The binder, a nanobody, covers a patch of helices and adjoining glycine-rich loops on probable GH family 25 lysozyme 4 from Dictyostelium discoideum. All structures and binding effects described here are computed, and none has been tested experimentally.

Target sequence: FSGVDISQGSSVGDFQCMLNQGFEFAIIRGYMETGQVDPEVVNSIACAREAGVEYVDTYLFPCFNCGNPQDQGPALVNYLSGYNANYGMVWLDIESSDWSGDQSANVAFFEGLISGLQSVGAHIGVYTSASQWIPIMGGYTGGSEFPLWYANWDGVQSFDDFSAFGGWSTPAIKQYNDGGSNCGVGYDFNWYPN

Starting binder: QWQLVESGGGLVQAGGSLRLSCTASGFTVSKGYMAWYRQTAGNEREWVAFIDPGGNKKYAKSVKGRFTISRDNAKNTVYLQMNSLKPEDTAVYYCATYTFEDGDVYAEEYWGQGTPVTVSS

Modelled complex:
Amino acid sequence: FSGVDISQGSSVGDFQCMLNQGFEFAIIRGYMETGQVDPEVVNSIACAREAGVEYVDTYLFPCFNCGNPQDQGPALVNYLSGYNANYGMVWLDIESSDWSGDQSANVAFFEGLISGLQSVGAHIGVYTSASQWIPIMGGYTGGSEFPLWYANWDGVQSFDDFSAFGGWSTPAIKQYNDGGSNCGVGYDFNWYPN
Amino acid sequence: QWQLVESGGGLVQAGGSLRLSCTASGFTVSKGYMAWYRQTAGNEREWVAFIDPGGNKKYAKSVKGRFTISRDNAKNTVYLQMNSLKPEDTAVYYCATYTFEDGDVYAEEYWGQGTPVTVSS
Repeated sequence: FSGVDISQGSSVGDFQCMLNQGFEFAIIRGYMETGQVDPEVVNSIACAREAGVEYVDTYLFPCFNCGNPQDQGPALVNYLSGYNANYGMVWLDIESSDWSGDQSANVAFFEGLISGLQSVGAHIGVYTSASQWIPIMGGYTGGSEFPLWYANWDGVQSFDDFSAFGGWSTPAIKQYNDGGSNCGVGYDFNWYPN
Repeated sequence: QWQLVESGGGLVQAGGSLRLSCTASGFTVSKGYMAWYRQTAGNEREWVAFIDPGGNKKYAKSVKGRFTISRDNAKNTVYLQMNSLKPEDTAVYYCATYTFEDGDVYAEEYWGQGTPVTVSS
């Protein structure tokens, strides 16, 4: 199965274009690293559903520097609930250089994000890569109880490249490329096996 | 059975350069996740640089643009080239690797003995 992830507001036409390309799922940014719910998320989820995208998730890009890890998940989930948005998973996006050099503090922040999402009943996954996770979390494996959406931009729709890290032995989704632009918005390329 | 041996540390003036080496035995560095850490007295170890089997690299914000991680697969060795050194870079530098195999338990971590670096003003 192939799908997209998107950080821009998207229309019904944009999602119809993506369906015509053979994409079958979408993961839409719901929370921005600036510490705010993405103002486009409700509309983009609604447009994806109207276009006929069957599997629609959201992702949360944490604001590490905000210092409120327990609040960010509820801010997103409660916003979406207030508009009756129809989505499945919330994926935590663990990346960037904004995390501290203190891996113990980073783990505590991550556990706060998880606790916040659990408090509102979210279905949680983790987006990361070994080159992001290990510098941020070290040898910590506590994220591995959640499904992994990993990045490796080798252009290949396969898990054959996967090497275990972070306690994950099997990924759920691969982000295998970036730079999709032929449907009116930028998107990245995702795959998981049938 | 797995060993990591760091070398190349020493005393250097601010603005100077050093190259640290980490030679592995018992495993192949090109198949592993390799990292450099540093530690000052009384503080926790701070991650510095990372390289994965595919050659993807990442650096701590405090060293990005000044430090470069690389490896020589023939010598089974990982390097840290440290340029434009500052007094704040004074620390014991450690090479580390991780095993995340089987059982979904905490990673086993393997560390070298450390190599001290002193940057004088």

Residues are numbered sequentially along each chain, without an antibody numbering scheme.

## Lysine 58 to valine

In CDR2, Lys58 hydrogen-bonds to the target's Gln132 and Ser96 backbone. The prediction is that valine strengthens binding, and this mutant becomes the current lead. Val58 rests against target Ser131, while binder Lys61 reaches target Ser97. A shorter, uncharged side chain may fit better beside this helix.

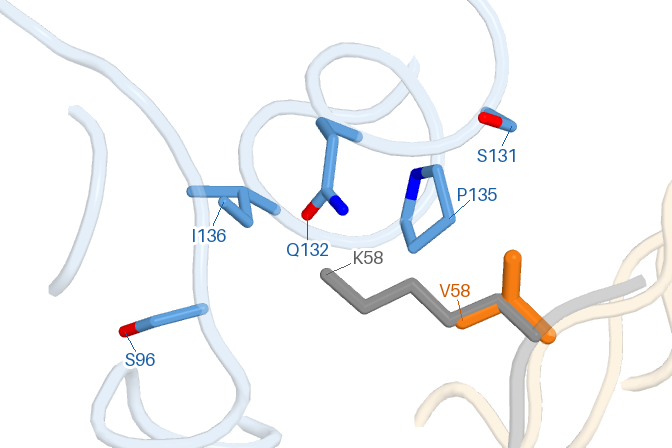
Lysine 58 to valine, with the old side chain gray, the new one orange, and target residues including Ser96, Ser131 and Gln132 blue. In every panel, a dashed line is a polar contact in that particular model; some don't hold up in repeat predictions, and the text doesn't count them.

## Valine 105 to lysine

Val105 of CDR3 touches target Tyr140 and bonds through its backbone to target Thr141. Given lysine, the model expects improved binding, and the change is kept. Only a backbone bond to Thr141 remains, so these contacts do not explain the gain.

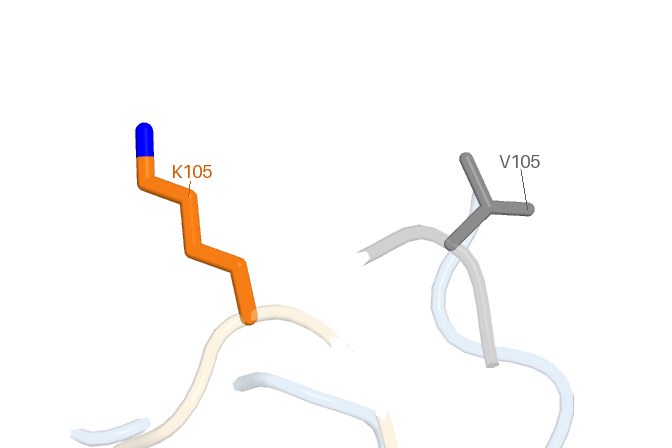
Valine 105 to lysine, with the old binder overlaid on the new pose and no target residue near enough to draw.

## Alanine 107 to tyrosine

Ala107 of CDR3 lies against target Gly139. According to the structural model, tyrosine greatly decreases binding. The ring still meets Gly139, but binder Tyr33 loses target Ser163 and Phe165, suggesting that the added bulk shifts the interface.

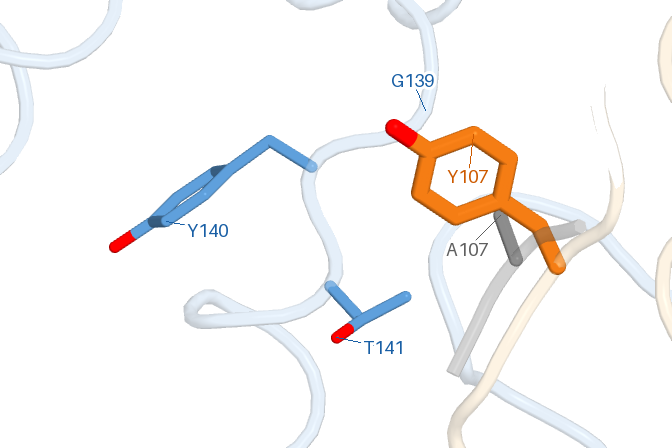
Alanine 107 to tyrosine, beside target Gly139, Tyr140 and Thr141.

## Tyrosine 98 to methionine

Tyr98 of CDR3 contacts target Ile134 and Gly138. The methionine mutant is predicted to engage the target about as strongly as the current lead, and is not kept. Met98 retains both contacts and adds target Gly139, so a flexible hydrophobic chain can apparently replace the ring.

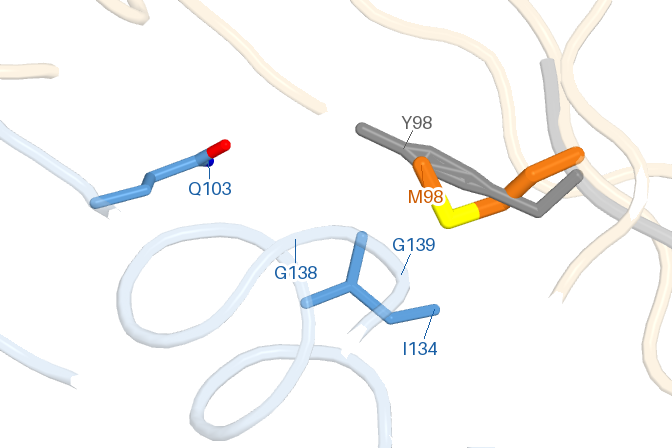
Tyrosine 98 to methionine, near target Ile134, Gly138 and Gly139.

## Phenylalanine 100 to tyrosine

Phe100 of CDR3 nestles among target Ile134, Gly139, Thr141, Phe165 and Gly166. Predicted binding with tyrosine is worse than that of the current lead. Tyr100 gains target Ala164 but loses Ile134, Gly139 and Thr141, perhaps because the ring moves to accommodate its polar hydroxyl.

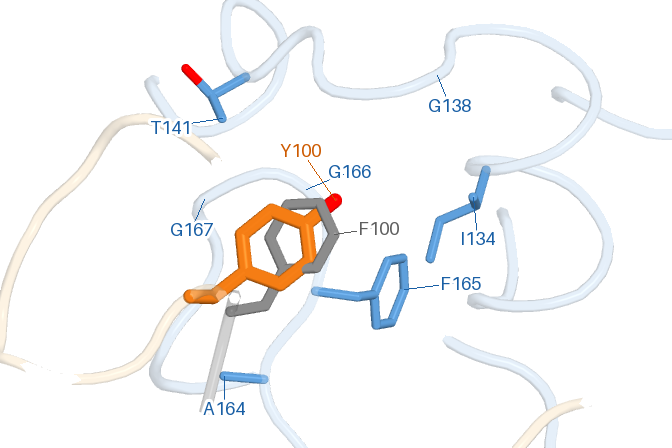
Phenylalanine 100 to tyrosine, among target Ile134, Ala164, Phe165 and Gly166.

## Tyrosine 98 to phenylalanine

This change removes the hydroxyl from binder Tyr98, which adjoins target Ile134 and Gly138. The expectation is that binding stays much the same, and the current lead stands. Phe98 holds both contacts and adds target Gly139, implying that the hydroxyl contributes little.

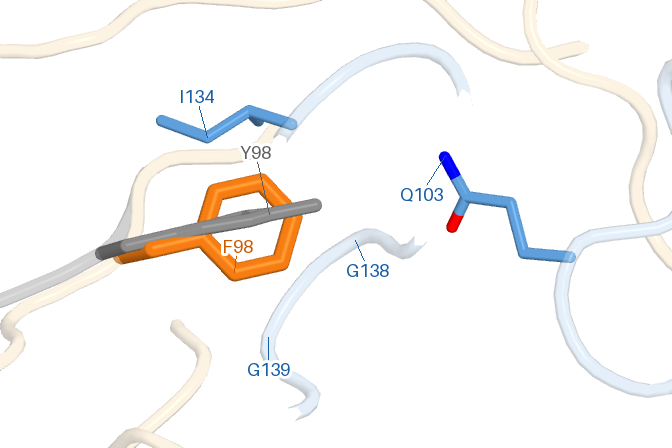
Tyrosine 98 to phenylalanine, near target Ile134, Gly138 and Gly139.

## Phenylalanine 100 to aspartate

Binder Phe100 bridges target Ile134 and the loops bearing Gly139 and Phe165. Given aspartate, the model expects sharply diminished binding. Asp100 contacts only target Ala164. New hydrogen bonds elsewhere in CDR3 seem unable to offset replacing a well-packed ring with a small charged group.

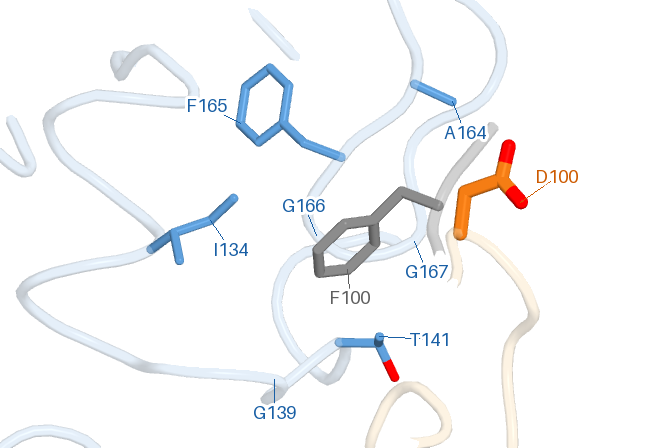
Phenylalanine 100 to aspartate, among target Ile134, Ala164 and Phe165.

## Glutamate 101 to asparagine

Glu101 of CDR3 makes no lasting contact with the target. According to the model, asparagine leaves binding essentially unaffected, and it is not adopted. Asn101 only grazes target Gly167, consistent with a peripheral position.

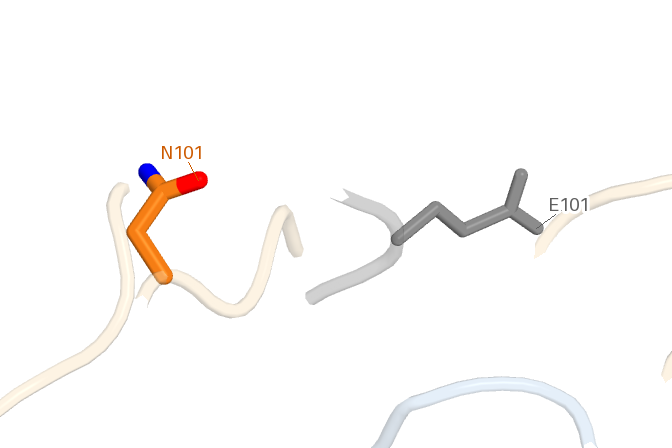
Glutamate 101 to asparagine, with the old binder overlaid on the new pose and no target residue near enough to draw.

## Valine 58 to asparagine

In the current lead, Val58 touches target Ser131 and Pro135. The asparagine mutant is predicted to engage the target slightly more strongly, and becomes the current lead. Its amide hydrogen-bonds to the Ser131 backbone, which may just outweigh the lost packing while keeping the position compact and neutral.

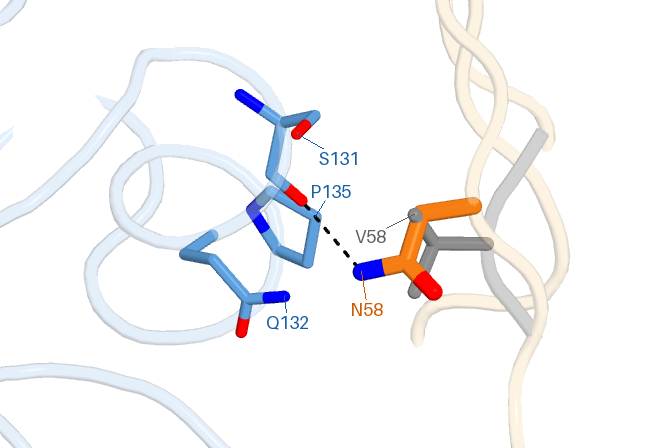
Valine 58 to asparagine, beside target Ser131, Gln132 and Pro135.

## Asparagine 56 to serine

Asn56 of CDR2 only brushes target Asn152. Computed binding with serine is worse than that of the current lead. Ser56 skims target Ser131, and CDR3 loses several contacts, including a salt bridge that Lys105 makes to target Glu111 in the current lead. The effect may therefore be indirect.

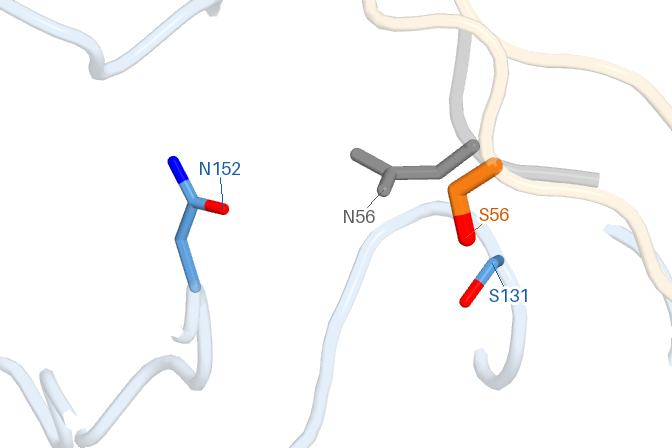
Asparagine 56 to serine, with target Ser131 and Asn152.

## Alanine 107 to leucine

Binder Ala107 now both touches target Gly139 and shares a backbone hydrogen bond with it. The prediction is that leucine weakens binding severely. The mutant cannot be placed reliably, so its contacts are unknown. As with tyrosine, the closely spaced backbones probably leave too little room.

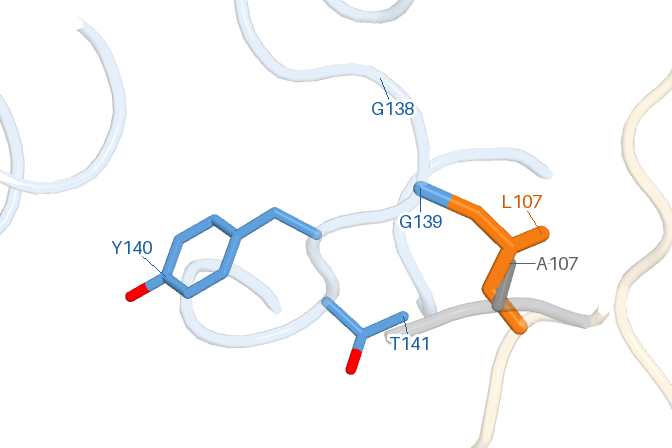
Alanine 107 to leucine, beside target Gly138 through Thr141.

## Phenylalanine 100 to glutamate

The ring of binder Phe100 spans target Ile134 and the two neighboring loops. Given glutamate, the model expects greatly diminished binding. Glu100 makes only glancing contact with target Ala164, Phe165 and Trp168. Although longer than aspartate, it appears similarly ill suited to this largely nonpolar site.

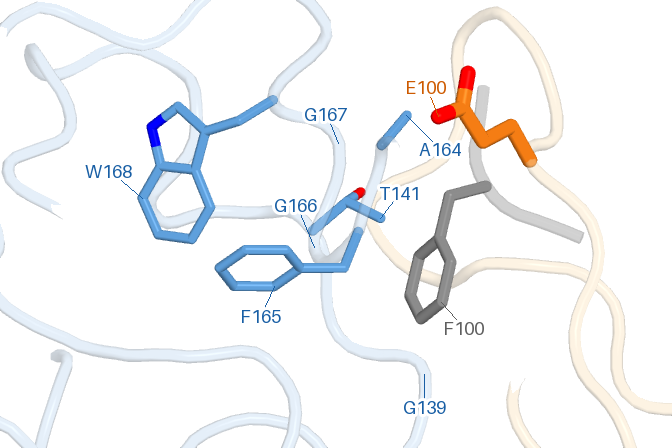
Phenylalanine 100 to glutamate, near target Ala164, Phe165 and Trp168.

## Tyrosine 98 to methionine, with Asn58 present

Binder Tyr98 now contacts target Ile134, Gly138 and Gly139. According to the model, methionine again leaves binding about the same, and tyrosine stays. Met98 preserves all three contacts, which may suffice even though binder Lys105 loses its salt bridge and some other contacts.

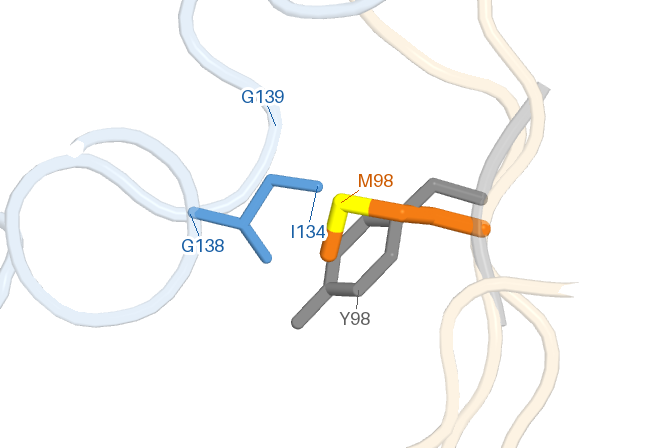
Tyrosine 98 to methionine, against target Ile134, Gly138 and Gly139.

## Lysine 105 to tyrosine

Binder Lys105 pairs with target Glu111, lies along Tyr140 and forms backbone bonds to Thr141. The tyrosine mutant is predicted to engage the target less strongly than the current lead. The backbone bonds survive, but the salt bridge and Tyr140 contact disappear. A positive charge near Glu111 may be why lysine outperforms both tyrosine and valine, although the bridge is not always present.

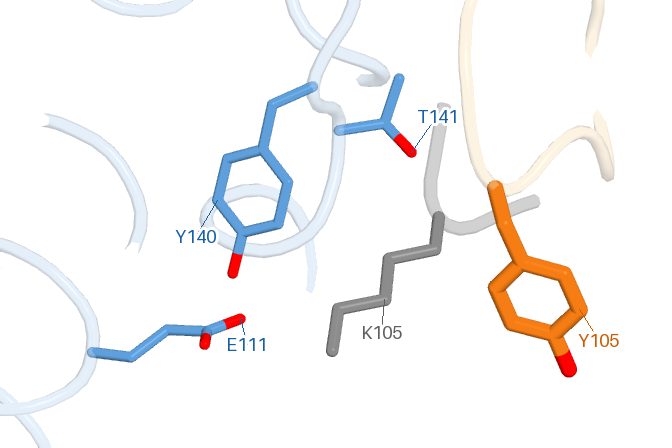
Lysine 105 to tyrosine, with target Glu111, Tyr140 and Thr141.

## Aspartate 104 to glutamine

Asp104 of CDR3 hydrogen-bonds through its backbone to target Thr141. Modelled binding with glutamine is on par with that of the current lead, which is retained. The bond persists, presumably because it needs no particular side chain.

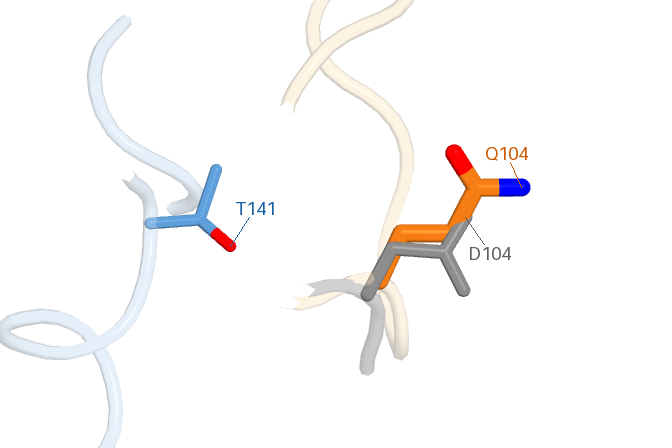
Aspartate 104 to glutamine, beside target Thr141.

## Phenylalanine 50 to tryptophan

Phe50 of CDR2 covers the target's helical residues Ala130, Ser131, Ile134 and Pro135. The expectation is that tryptophan weakens binding drastically. No dependable arrangement of the complex emerges, but the larger indole may overfill a snug site.

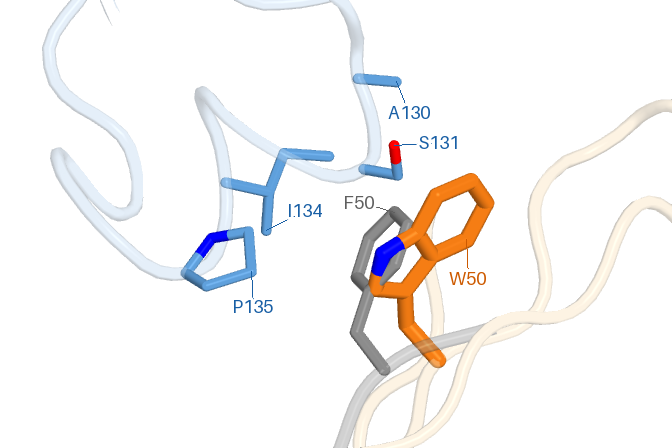
Phenylalanine 50 to tryptophan, against target Ala130, Ser131, Ile134 and Pro135.

## Tyrosine 106 to arginine

Tyr106 of CDR3 rests on target Gly139 and Tyr140. Given arginine, the model expects diminished binding. Arg106 keeps only Gly139, while binder Lys105 loses target Glu111, Tyr140 and one bond to Thr141. The aromatic ring may help to seat this stretch of the loop.

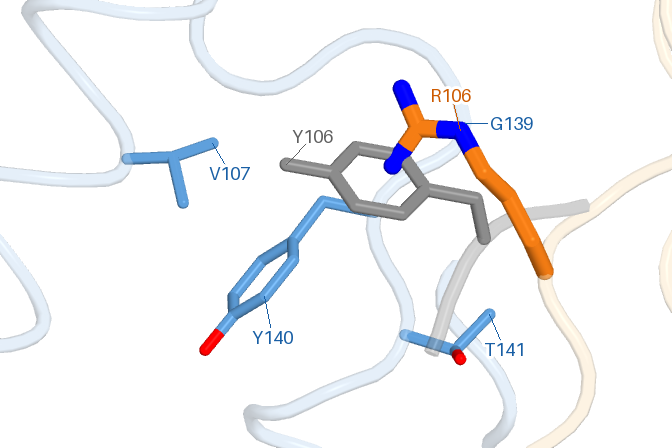
Tyrosine 106 to arginine, near target Val107, Gly139, Tyr140 and Thr141.

## What the target asks of a binder

The best design carries two changes, lysine 58 to asparagine and valine 105 to lysine. It is predicted to bind far better than the starting binder, through a confidently modelled interface.

Final binder: QWQLVESGGGLVQAGGSLRLSCTASGFTVSKGYMAWYRQTAGNEREWVAFIDPGGNKNYAKSVKGRFTISRDNAKNTVYLQMNSLKPEDTAVYYCATYTFEDGDKYAEEYWGQGTPVTVSS

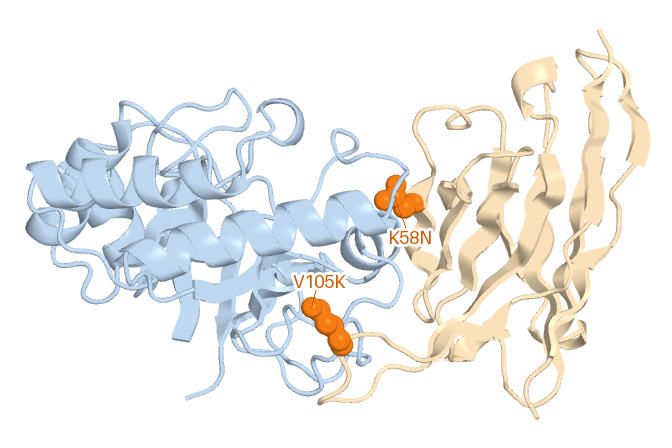
The final complex, with the target pale blue, the binder pale orange, and the changed side chains Asn58 and Lys105 as orange spheres.

The predictions favor an aromatic core over target Ile134, Pro135 and the adjacent loops, with phenylalanine at binder positions 50 and 100. Binder Tyr33, Tyr37 and Trp47 also make contacts, but remain unvaried. Position 98 accepts tyrosine, phenylalanine or methionine.

Around this core, the favored binder has a compact neutral residue at 58, asparagine at 56, lysine at 105 and tyrosine at 106. A small alanine at 107 appears to let the CDR3 backbone lie along target Gly139 through Thr141, while binder positions 101 and 104 tolerate an amide in place of an acid. The changes most to avoid, by these predictions, are added bulk at 50 or 107 and negative charge at 100, where even a hydroxyl carries a cost.